# Shaping a minibinder against 5-formyltetrahydrofolate cyclo-ligase

The surface this binder covers on 5-formyltetrahydrofolate cyclo-ligase from Desulfovibrionaceae is mostly loops, with exposed prolines and phenylalanines flanked by charged side chains. Every binding verdict here rests on computed interfaces in predicted structures, not on measurement.

Target sequence: MPETEKDALRKRLIERRAGLSAEEVAEASEGVVSLIRTLIEWRNAGEVLLYWPVRGEIDLRPLMADLWQRGSRVLLPRCRPDQPGEMDLACATGEHELVPGAFAIMEPDADKCPPVPTCRPDIALVPGVGFDRRGNRLGFGGGYYDRLLATDALRDTLVIGVAHEFQLVDAVPVQPWDRPVHVVCTEEKLWRP

Starting binder: SDLYEIIMELLAQLTDDERIEAYEYYLDLFDSGGPLSEEDKREVIEYLIEFMRELIEEREERQ

The predicted pose of the binder on its target:
Amino acid sequence: MPETEKDALRKRLIERRAGLSAEEVAEASEGVVSLIRTLIEWRNAGEVLLYWPVRGEIDLRPLMADLWQRGSRVLLPRCRPDQPGEMDLACATGEHELVPGAFAIMEPDADKCPPVPTCRPDIALVPGVGFDRRGNRLGFGGGYYDRLLATDALRDTLVIGVAHEFQLVDAVPVQPWDRPVHVVCTEEKLWRP
Amino acid sequence: SDLYEIIMELLAQLTDDERIEAYEYYLDLFDSGGPLSEEDKREVIEYLIEFMRELIEEREERQ
């Protein structure tokens, strides 16, 4: 069944990501950051949805710093572990507005950063466990990002999947509700399916 | 509210690495592609709680 195949692929890719050294992650992250900075869409973006990296993910924090420095809006998700399947989005104006969430992942402070129920980001930079050349994404929390990306508010958003080169596989098994990304960016290339 | 307190107490007992493992497990529980009923959401919370308890138990067994 496709779900068993998905699970096997996910497990292999997570294990390989977990084996990366901090130096390997930093080098790959510099590569991705450099490539994203070359995009005209990036230079023109006033509002960007990003993520705070977990262990082994591409680290996009230099891009957050770019956005804050030029006065563009940074949107980040906040996890609500007591409300499964629910996250909200909030705008942070600087790192000083981020606090550790329940899972020790930095998120916008609920006291300083009210939820943004309707947002129209120019770009969404989304993580994944794997991507293929058609833009299909294999992720953690696939339901949240898939639901978010399907909203009318993001219909004009450039969705960029961000990953290590090894996470770009020949084929990701897909379900009818899966939403492909528009661009896949690894440390080696920026690629539009 | 009782489930929230249980979750927070368990998260406080986890190492940072274990919290990331629990986060990834929690997110993976939603890979159904659709909205969850309130009963399904409660079930997910219970699975998360059990997963965190297992992380603590496994660590203690290694010690």
């Amino acid at each position: 069944m496709p779900e068993t195949e998905k699970d096997a692929l996910r497990k292999r890719l997570i294990e390989r990501r977990a084996g990366l050294s901090a130096e390997e992650v930093a080098e790959a992250s510099e590569g991705v950051v450099s490539l994203i900075r070359t995009l005209i869409e990036w230079r023109n973006a006033g509002e960007v949805l990003l993520y705070w990296p977990v262990r082994g993910e591409i680290d996009l924090r230099p891009l957050m710093a770019d956005l804050w420095q030029r006065g563009s809006r940074v949107l980040l998700p906040r996890c609500r572990p007591d409300q499964p399947g629910e996250m909200d989005l909030a705008c942070a104006t600087g790192e000083h507005e981020l606090v550790p969430g329940a899972f020790a992942i930095m998120e916008p402070d609920a006291d300083k950063c009210p939820p943004v129920p309707t947002c129209r980001p120019d770009i969404a930079l989304v993580p994944g466990v794997g991507f293929d050349r058609r833009g299909n994404r294999l992720g953690f929390g696939g339901g949240y990002y898939d639901r978010l990306l399907a909203t009318d508010a993001l219909r004009d958003t450039l969705v960029i999947g961000v990953a290590h080169e090894f996470q770009l596989v020949d084929a990701v098994p897909v379900q009818p509700w899966d939403r492909p990304v528009h661009v896949v960016c690894t440390e080696e290339k920026l690629w539009r399916p | 509210s009782d489930l929230y307190e249980i979750i927070m107490e368990l998260l406080a007992q986890l190492t940072d690495d274990e919290r990331i493992e629990a986060y990834e497990y929690y997110l993976d529980l939603f890979d159904s592609g659709g909205p969850l009923s309130e009963e399904d959401k409660r079930e997910v919370i219970e699975y998360l709680i059990e997963f965190m308890r297992e992380l603590i138990e496994e660590r203690e067994e290694r010690q």

The binder has 63 residues and three helices. Its second helix lies across the target's Phe103, Ile105 and Phe140, while the first and third meet the target loop from Pro81 to Pro84. Each design is compared with the parent, meaning the best binder so far. Substitutions always refer to the binder.

## 1. Tyr23Lys/Gly34Gln

Against the target, the Tyr23Lys/Gly34Gln form is predicted to perform worse than the parent. The binder's Tyr23 normally rests against target Val54, Cys79, Phe103 and Ile105, while its Gly34 only grazes target Arg147. The variant cannot be placed reliably. A charged lysine plausibly suits that greasy patch poorly, although Gln34 may share the blame.

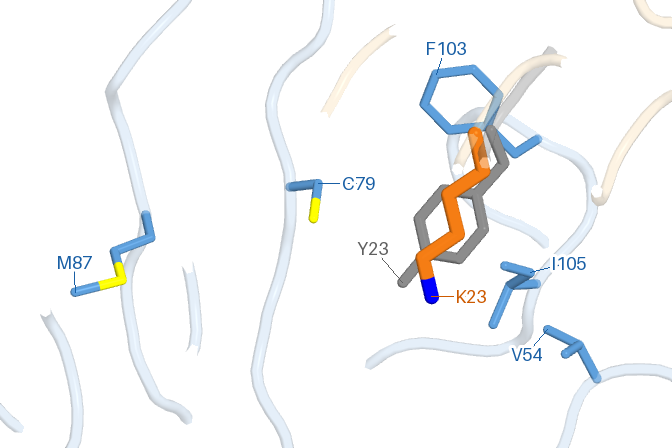
Tyr23Lys near target Val54, Cys79, Phe103 and Ile105, with the old side chain gray, the new one orange and target residues blue. Throughout, dashed lines are the polar contacts of just the one model drawn; the text counts only contacts that most of the models share.

## 2. Asp28Ser

With Asp28Ser, the binder is expected to bind more strongly. Its Asp28 lies against target Phe140, whereas the serine finds no consistent partner. Removing a carboxylate from beside a nonpolar ring may ease the cost of shedding water. The binder's Tyr26 and Phe30 also gain hydrogen bonds to the target backbone, though some packing is lost elsewhere. This design becomes the parent.

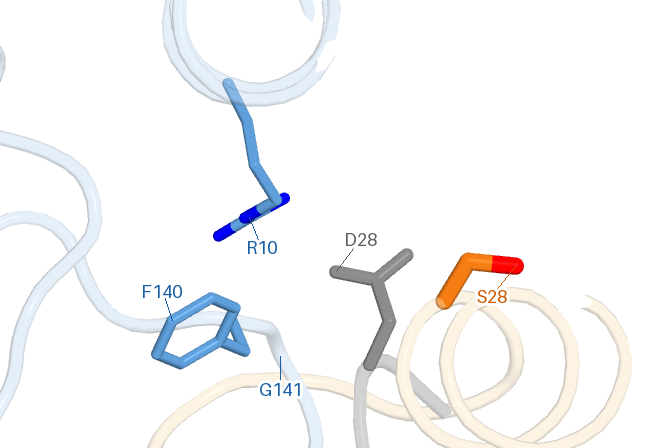
Asp28Ser beside target Arg10, Phe140 and Gly141.

## 3. Phe30Leu/Ile45Thr

Phe30Leu/Ile45Thr produces looser predicted binding than the parent. The binder's Phe30 touches target Pro84, Gly142 and Tyr144 and shares a backbone hydrogen bond with Gly142; leucine keeps only Pro84. In the third helix, the smaller, more polar Thr45 merely brushes target Asp82 and Pro84, where isoleucine fits closely. Either loss could matter.

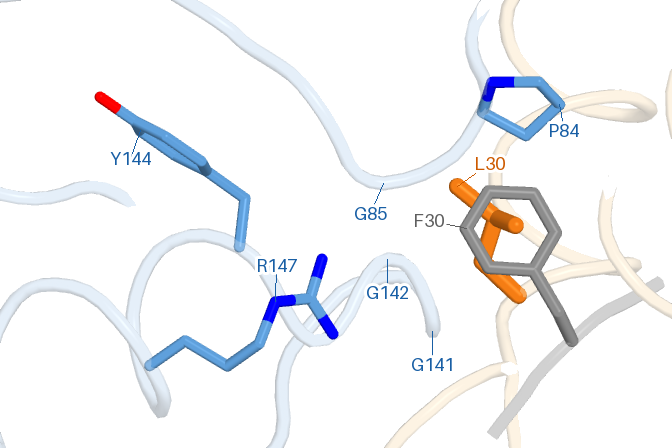
Phe30Leu near target Pro84, Gly142 and Tyr144.

## 4. Ser1Leu/Asp31Ser/Ser32Leu

The Ser1Leu/Asp31Ser/Ser32Leu variant is predicted to bind more weakly than the parent. Both original serines make only glancing contact, and the binder's Asp31 sits near a like charge, target Glu3. Removing that repulsion looks helpful, yet no dependable binding arrangement emerges. The contacts do not explain why.

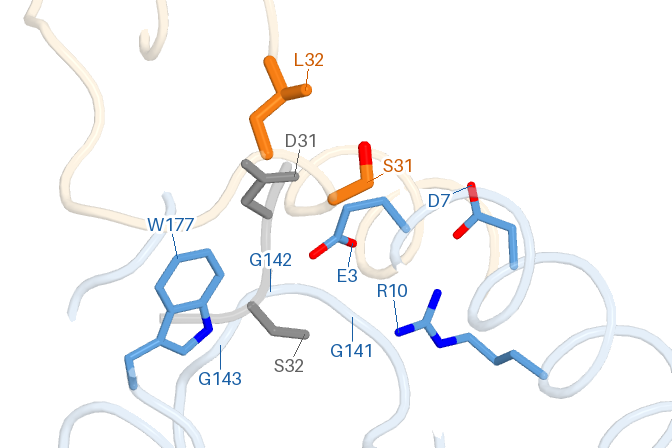
Asp31Ser and Ser32Leu, overlaid on the parent's pose, near target Glu3, Asp7, Gly142 and Gly143.

## 5. Arg19Phe/Glu24Gln/Tyr26Ile

Introducing Arg19Phe/Glu24Gln/Tyr26Ile sharply lowers predicted affinity. In the parent, Arg19 is marginal, but Glu24 forms a salt bridge with target Arg17, and Tyr26 lies against target Pro81, Pro84 and Phe103 while hydrogen bonding to the Pro81 backbone. The variant's position is uncertain. Glutamine lacks the charge and isoleucine lacks both ring and hydroxyl, so two anchors probably go at once.

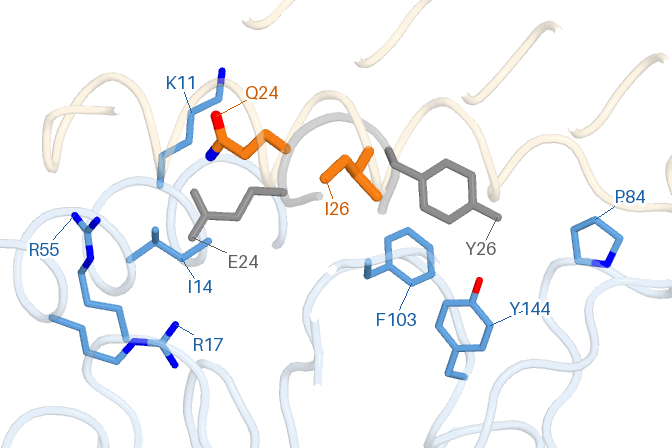
Tyr26Ile and Glu24Gln near target Arg17, Arg55, Pro84 and Phe103.

## 6. Ile7Phe/Phe30Leu/Ser32Gly

Following Ile7Phe/Phe30Leu/Ser32Gly, the binder is expected to hold the target less tightly. Again the model settles on no convincing placement. A phenylalanine may crowd target Pro81 and Asp82, where the binder's Ile7 sits, and Leu30 has already appeared in a design predicted to be weaker. The binder's Ser32 has little contact to lose, but the three effects cannot be separated.

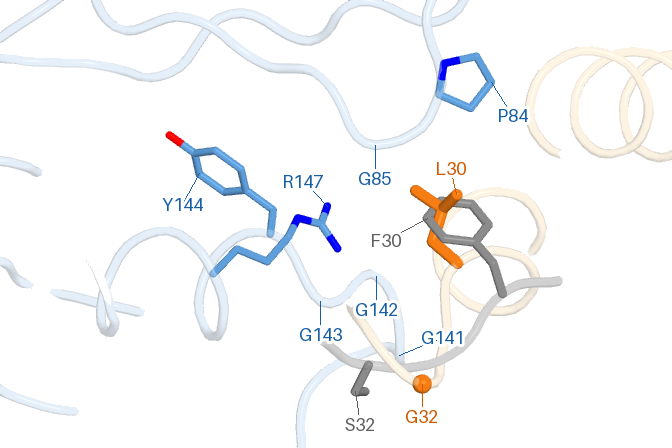
Phe30Leu and Ser32Gly near target Pro84, Gly142, Gly143 and Tyr144.

## 7. Asp17Glu/Phe30Asn

The Asp17Glu/Phe30Asn form is predicted to perform far better than the parent. The binder's Asp17 has no lasting contact in the parent, while glutamate, one carbon longer, forms a salt bridge with target Arg55. Asn30 gives up the phenylalanine's packing and just skims target Gly141 and Gly142, so a ring is evidently dispensable here. The binder also gains contacts with target Pro81, Phe103 and Ala104 while losing a few others. The salt bridge is a tempting explanation, but neither substitution is tried alone. Both are carried forward.

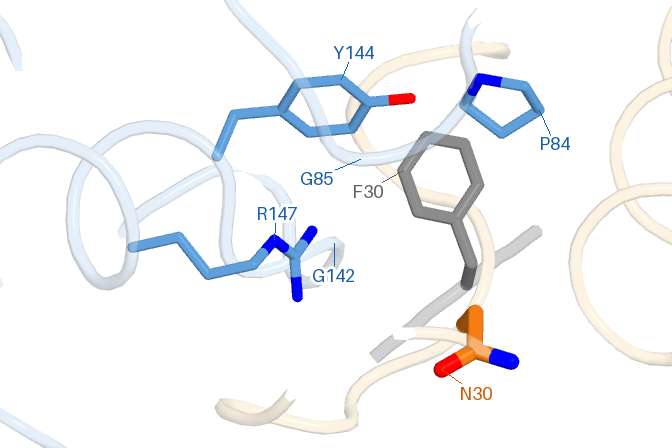
Phe30Asn near target Pro84, Gly142 and Tyr144.

## 8. Ile7Met/Leu36Phe

Edited by Ile7Met/Leu36Phe, the binder is expected to bind much less strongly. Each new residue touches more of the target: Met7 adds Asp82 to Pro81, and Phe36 adds Gly85 and Arg147 to Pro84. However, the binder's Leu11 loses target Pro81 and Ala102, and its Ile20 loses target Val54. Larger side chains may gain local contacts by pushing the rest of the binder out of place.

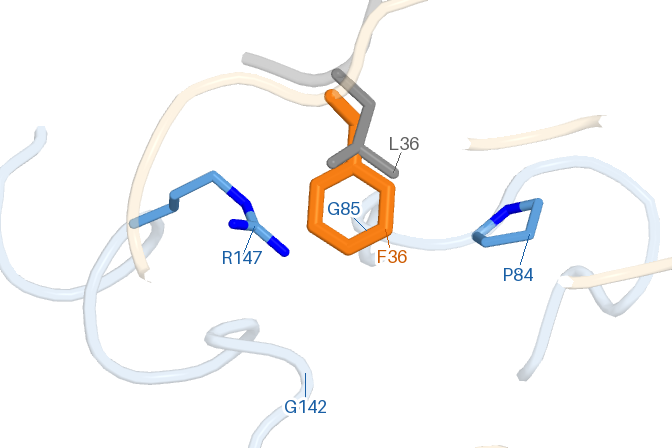
Leu36Phe near target Pro84, Gly85 and Arg147.

## 9. Arg19Lys/Glu21Asp/Val44Ile

Compared with the parent, Arg19Lys/Glu21Asp/Val44Ile gives tighter predicted binding. The binder's Lys19 keeps the arginine's contacts with target Phe103 and Ala104, and Ile44 stays on target Pro84 with one more carbon. The clearest difference is Asp21, which forms a salt bridge with target Arg55 where glutamate hardly engages it. Following Glu17, this suggests that placing a carboxylate well matters more than its length, although credit stays with the trio. This design is the new parent.

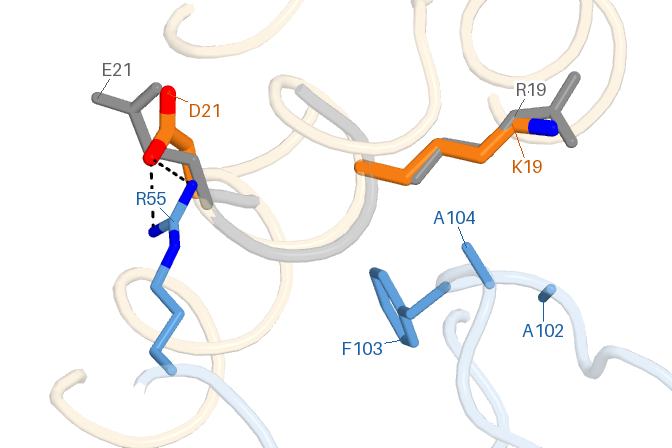
Arg19Lys and Glu21Asp near target Arg55, Phe103 and Ala104.

## 10. Ile7Leu/Tyr23Gly/Asn30Gln

The Ile7Leu/Tyr23Gly/Asn30Gln variant is expected to show weaker binding than the parent. The binder's Leu7 adds contact with target Asp82, and Gln30 reaches target Pro84 and hydrogen bonds to the Gly85 backbone. Gly23, however, has no side chain to cover target Cys79, Phe103 and Ile105. That gap probably outweighs the gains.

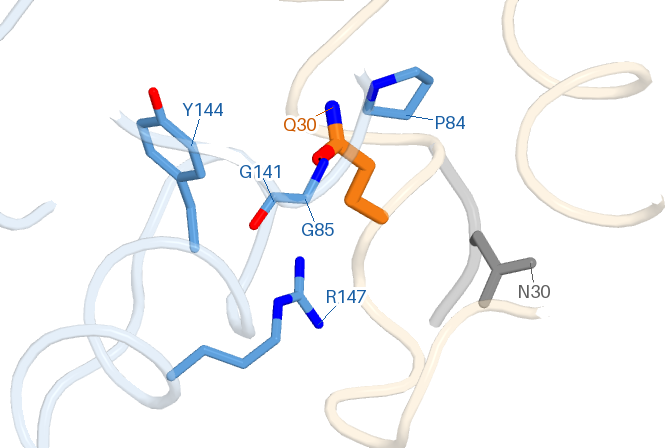
Asn30Gln near target Pro84, Gly85 and Gly141.

## 11. Ile7Trp/Glu17Asn/Leu29Gln

Introducing Ile7Trp/Glu17Asn/Leu29Gln greatly lowers predicted affinity. Neutral Asn17 keeps a backbone hydrogen bond to target Arg55 but loses the salt bridge. Bulky Trp7 spans target Pro81 and Phe103, while the binder's Leu11 and Tyr26 each lose an interaction with Pro81. Binder position 29 remains peripheral. Lost charge and crowding are both plausible causes.

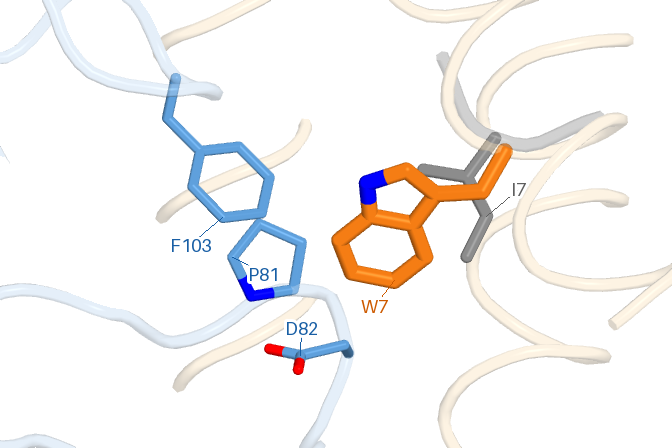
Ile7Trp near target Pro81, Asp82 and Phe103.

## 12. Tyr23Trp

Following Tyr23Trp, the binder is predicted to bind less tightly. Tryptophan keeps target Phe103 and Ile105 but trades Cys79 for Val54. Since nothing else is substituted, the cost belongs to this position. The patch seems to select for shape, and a larger aromatic ring system does not reproduce tyrosine's fit.

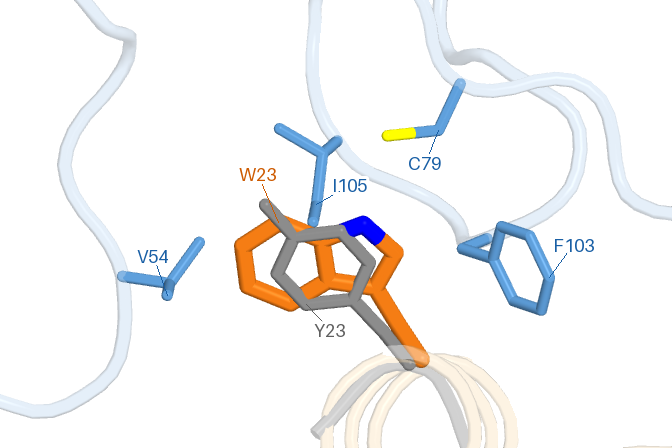
Tyr23Trp among target Val54, Cys79, Phe103 and Ile105.

## 13. Ile20Leu

The Ile20Leu form is predicted to perform on a par with the parent. The binder's Ile20 leans on target Arg55, and leucine also reaches target Val54 and Ile105. The extra contacts bring no clear benefit, suggesting that either branched hydrocarbon serves here. The parent is retained.

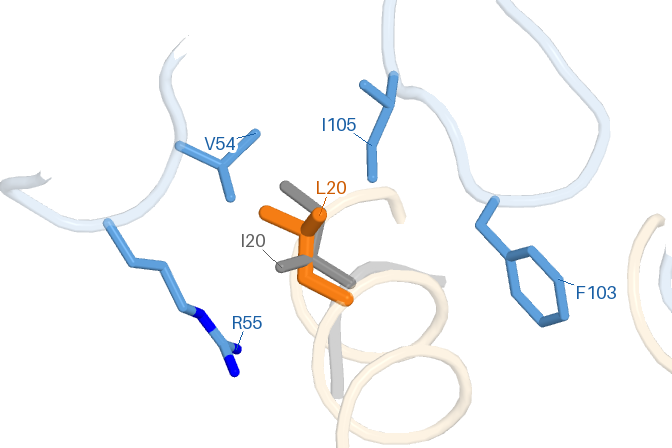
Ile20Leu near target Val54, Arg55 and Ile105.

## 14. Ile20Leu/Gly33Ala/Ile45Met

With Ile20Leu/Gly33Ala/Ile45Met, the binder is expected to bind about as strongly as the parent. Leu20 repeats its wider contacts, Met45 covers target Asp82 and Pro84 as isoleucine does, and the Ala33 backbone gains a hydrogen bond to target Arg147. The binder's Tyr26 loses one to target Gln83, so small gains and losses may cancel. The parent stays.

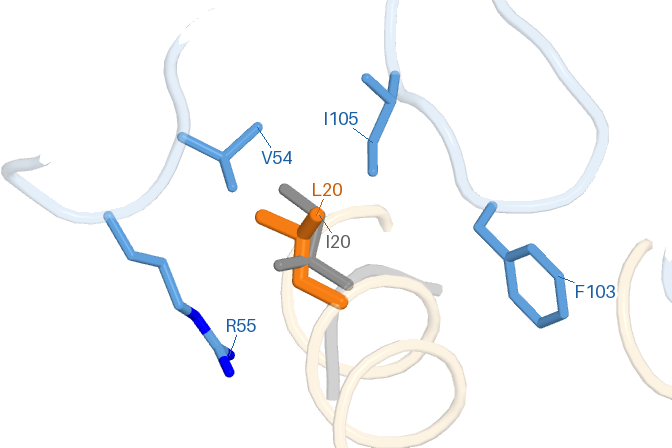
Ile20Leu beside target Val54, Arg55, Phe103 and Ile105.

## 15. Leu11Val/Glu24Ile

Leu11Val/Glu24Ile produces far looser predicted binding than the parent. The shorter Val11 keeps target Phe103 but no longer reaches Pro81 or Ala102. Ile24 still touches target Phe140 but cannot replace the glutamate's salt bridges to target Arg17 and Arg55. The binder's Tyr26 also loses its hydrogen bond to target Pro81. Weaker packing and lost charge pairing probably both contribute.

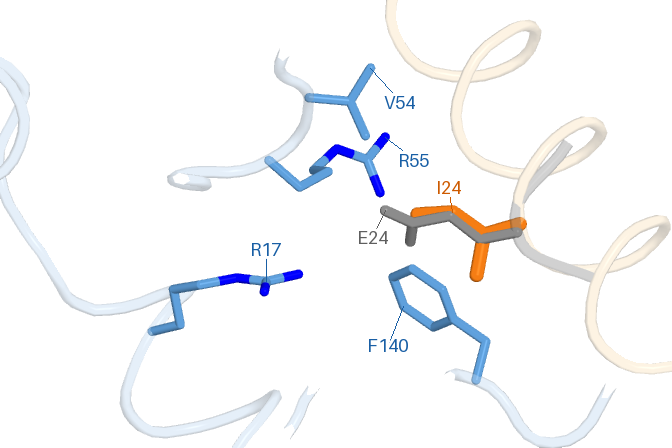
Glu24Ile near target Arg17, Arg55 and Phe140.

## 16. Asp21Glu/Tyr23His/Glu61Ala

The Asp21Glu/Tyr23His/Glu61Ala variant is predicted to bind more weakly than the parent. Restoring the binder's Glu21 removes its salt bridge with target Arg55, mirroring design 9. His23 meets the same target residues as tyrosine, but its smaller, more polar ring may cover them less well. Binder position 61 has no stable contact in either form.

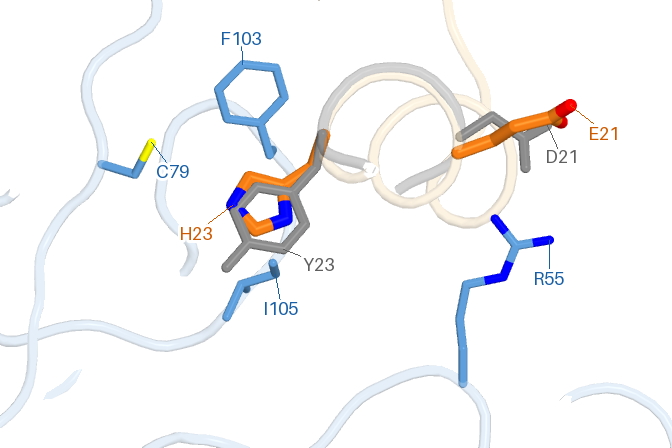
Tyr23His and Asp21Glu near target Arg55, Cys79, Phe103 and Ile105.

## 17. Ser32Gly/Gly33Ala

Introducing Ser32Gly/Gly33Ala leaves predicted affinity roughly unchanged. Neither original residue has a regular partner. The binder's Gly32 now makes backbone hydrogen bonds to target Gly141 and Arg147, and Ala33 brushes the nearby surface. Such bonds at an exposed edge may simply replace bonds to water. The parent is kept.

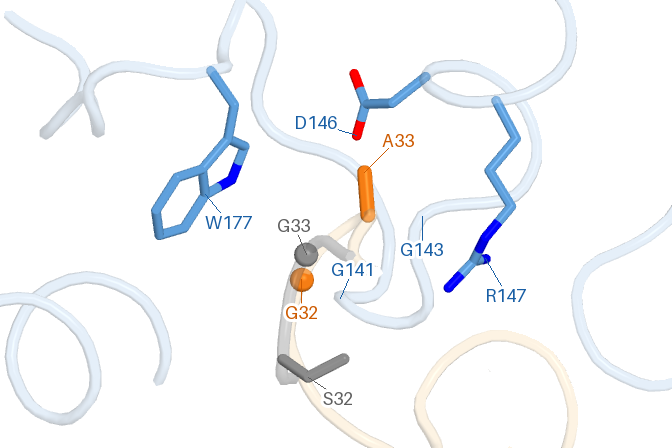
Ser32Gly and Gly33Ala near target Gly141, Gly143, Arg147 and Trp177.

## 18. Tyr23Gly

After Tyr23Gly, the binder is expected to bind less tightly. Glycine leaves target Cys79 and Ile105 and scarcely meets Phe103, while the binder's Leu11 and Tyr26 also lose contacts. This isolates one substitution from design 10 and shows that it carries a predicted cost by itself. The missing ring is the likely reason, and glycine may also loosen the helix.

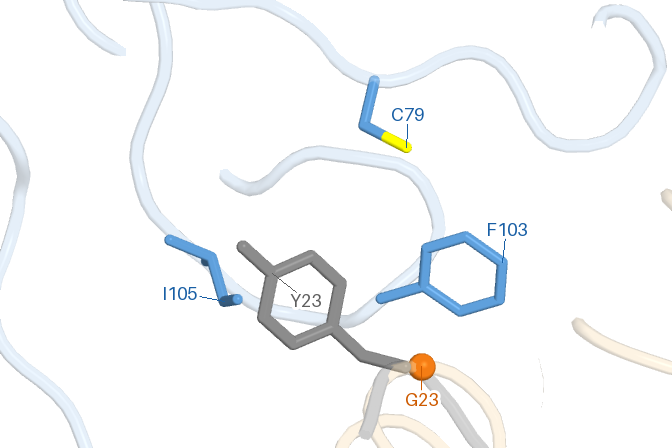
Tyr23Gly near target Cys79, Phe103 and Ile105.

## What the target asks of a binder

The best binder overall is design 9, which carries Asp17Glu/Arg19Lys/Glu21Asp/Asp28Ser/Phe30Asn/Val44Ile. Its interface is modelled with confidence, and it is predicted to bind far better than the starting binder.

Final binder: SDLYEIIMELLAQLTDEEKIDAYEYYLSLNDSGGPLSEEDKREIIEYLIEFMRELIEEREERQ

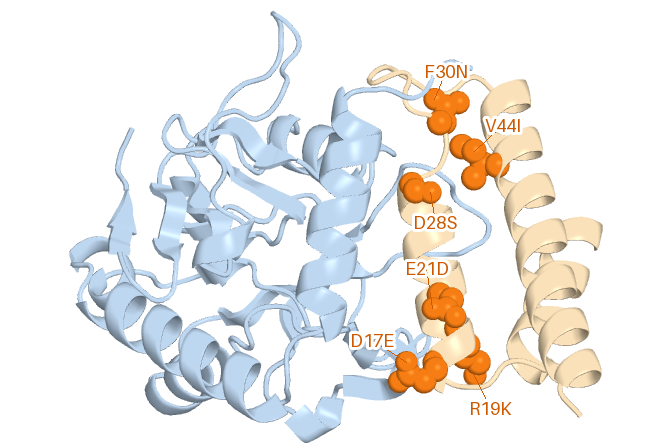
The final complex, with the target pale blue, the binder pale orange and side chains that differ from the start as orange spheres.

The predictions favor two tyrosines on the binder's second helix. Tyr23 covers target Cys79, Phe103 and Ile105, and both glycine and tryptophan fare worse there. Tyr26 combines ring packing with hydrogen bonds to the backbone of target Arg80, Pro81 and Gln83, though it is replaced only alongside other substitutions.

They also favor acidic side chains facing the target's arginines: binder Glu17, Asp21 and Glu24 pair with target Arg55, and Glu24 with target Arg17 as well. Beside target Phe140, a small, neutral serine at binder position 28 is preferred to aspartate.

Around target Pro81 and Pro84, the favored design uses medium-sized aliphatic residues at binder positions 7, 11, 36, 44 and 45, and its Lys41 pairs with target Glu86. Binder positions 20, 32 and 33 tolerate modest changes, and 30 accepts asparagine.

The predictions argue against replacing Tyr23 and, on evidence from combined substitutions, against neutralizing Glu17 or Glu24, shortening Leu11, or adding bulk at binder positions 7 and 36. They reward a well-placed charge or a close fit more reliably than extra contact.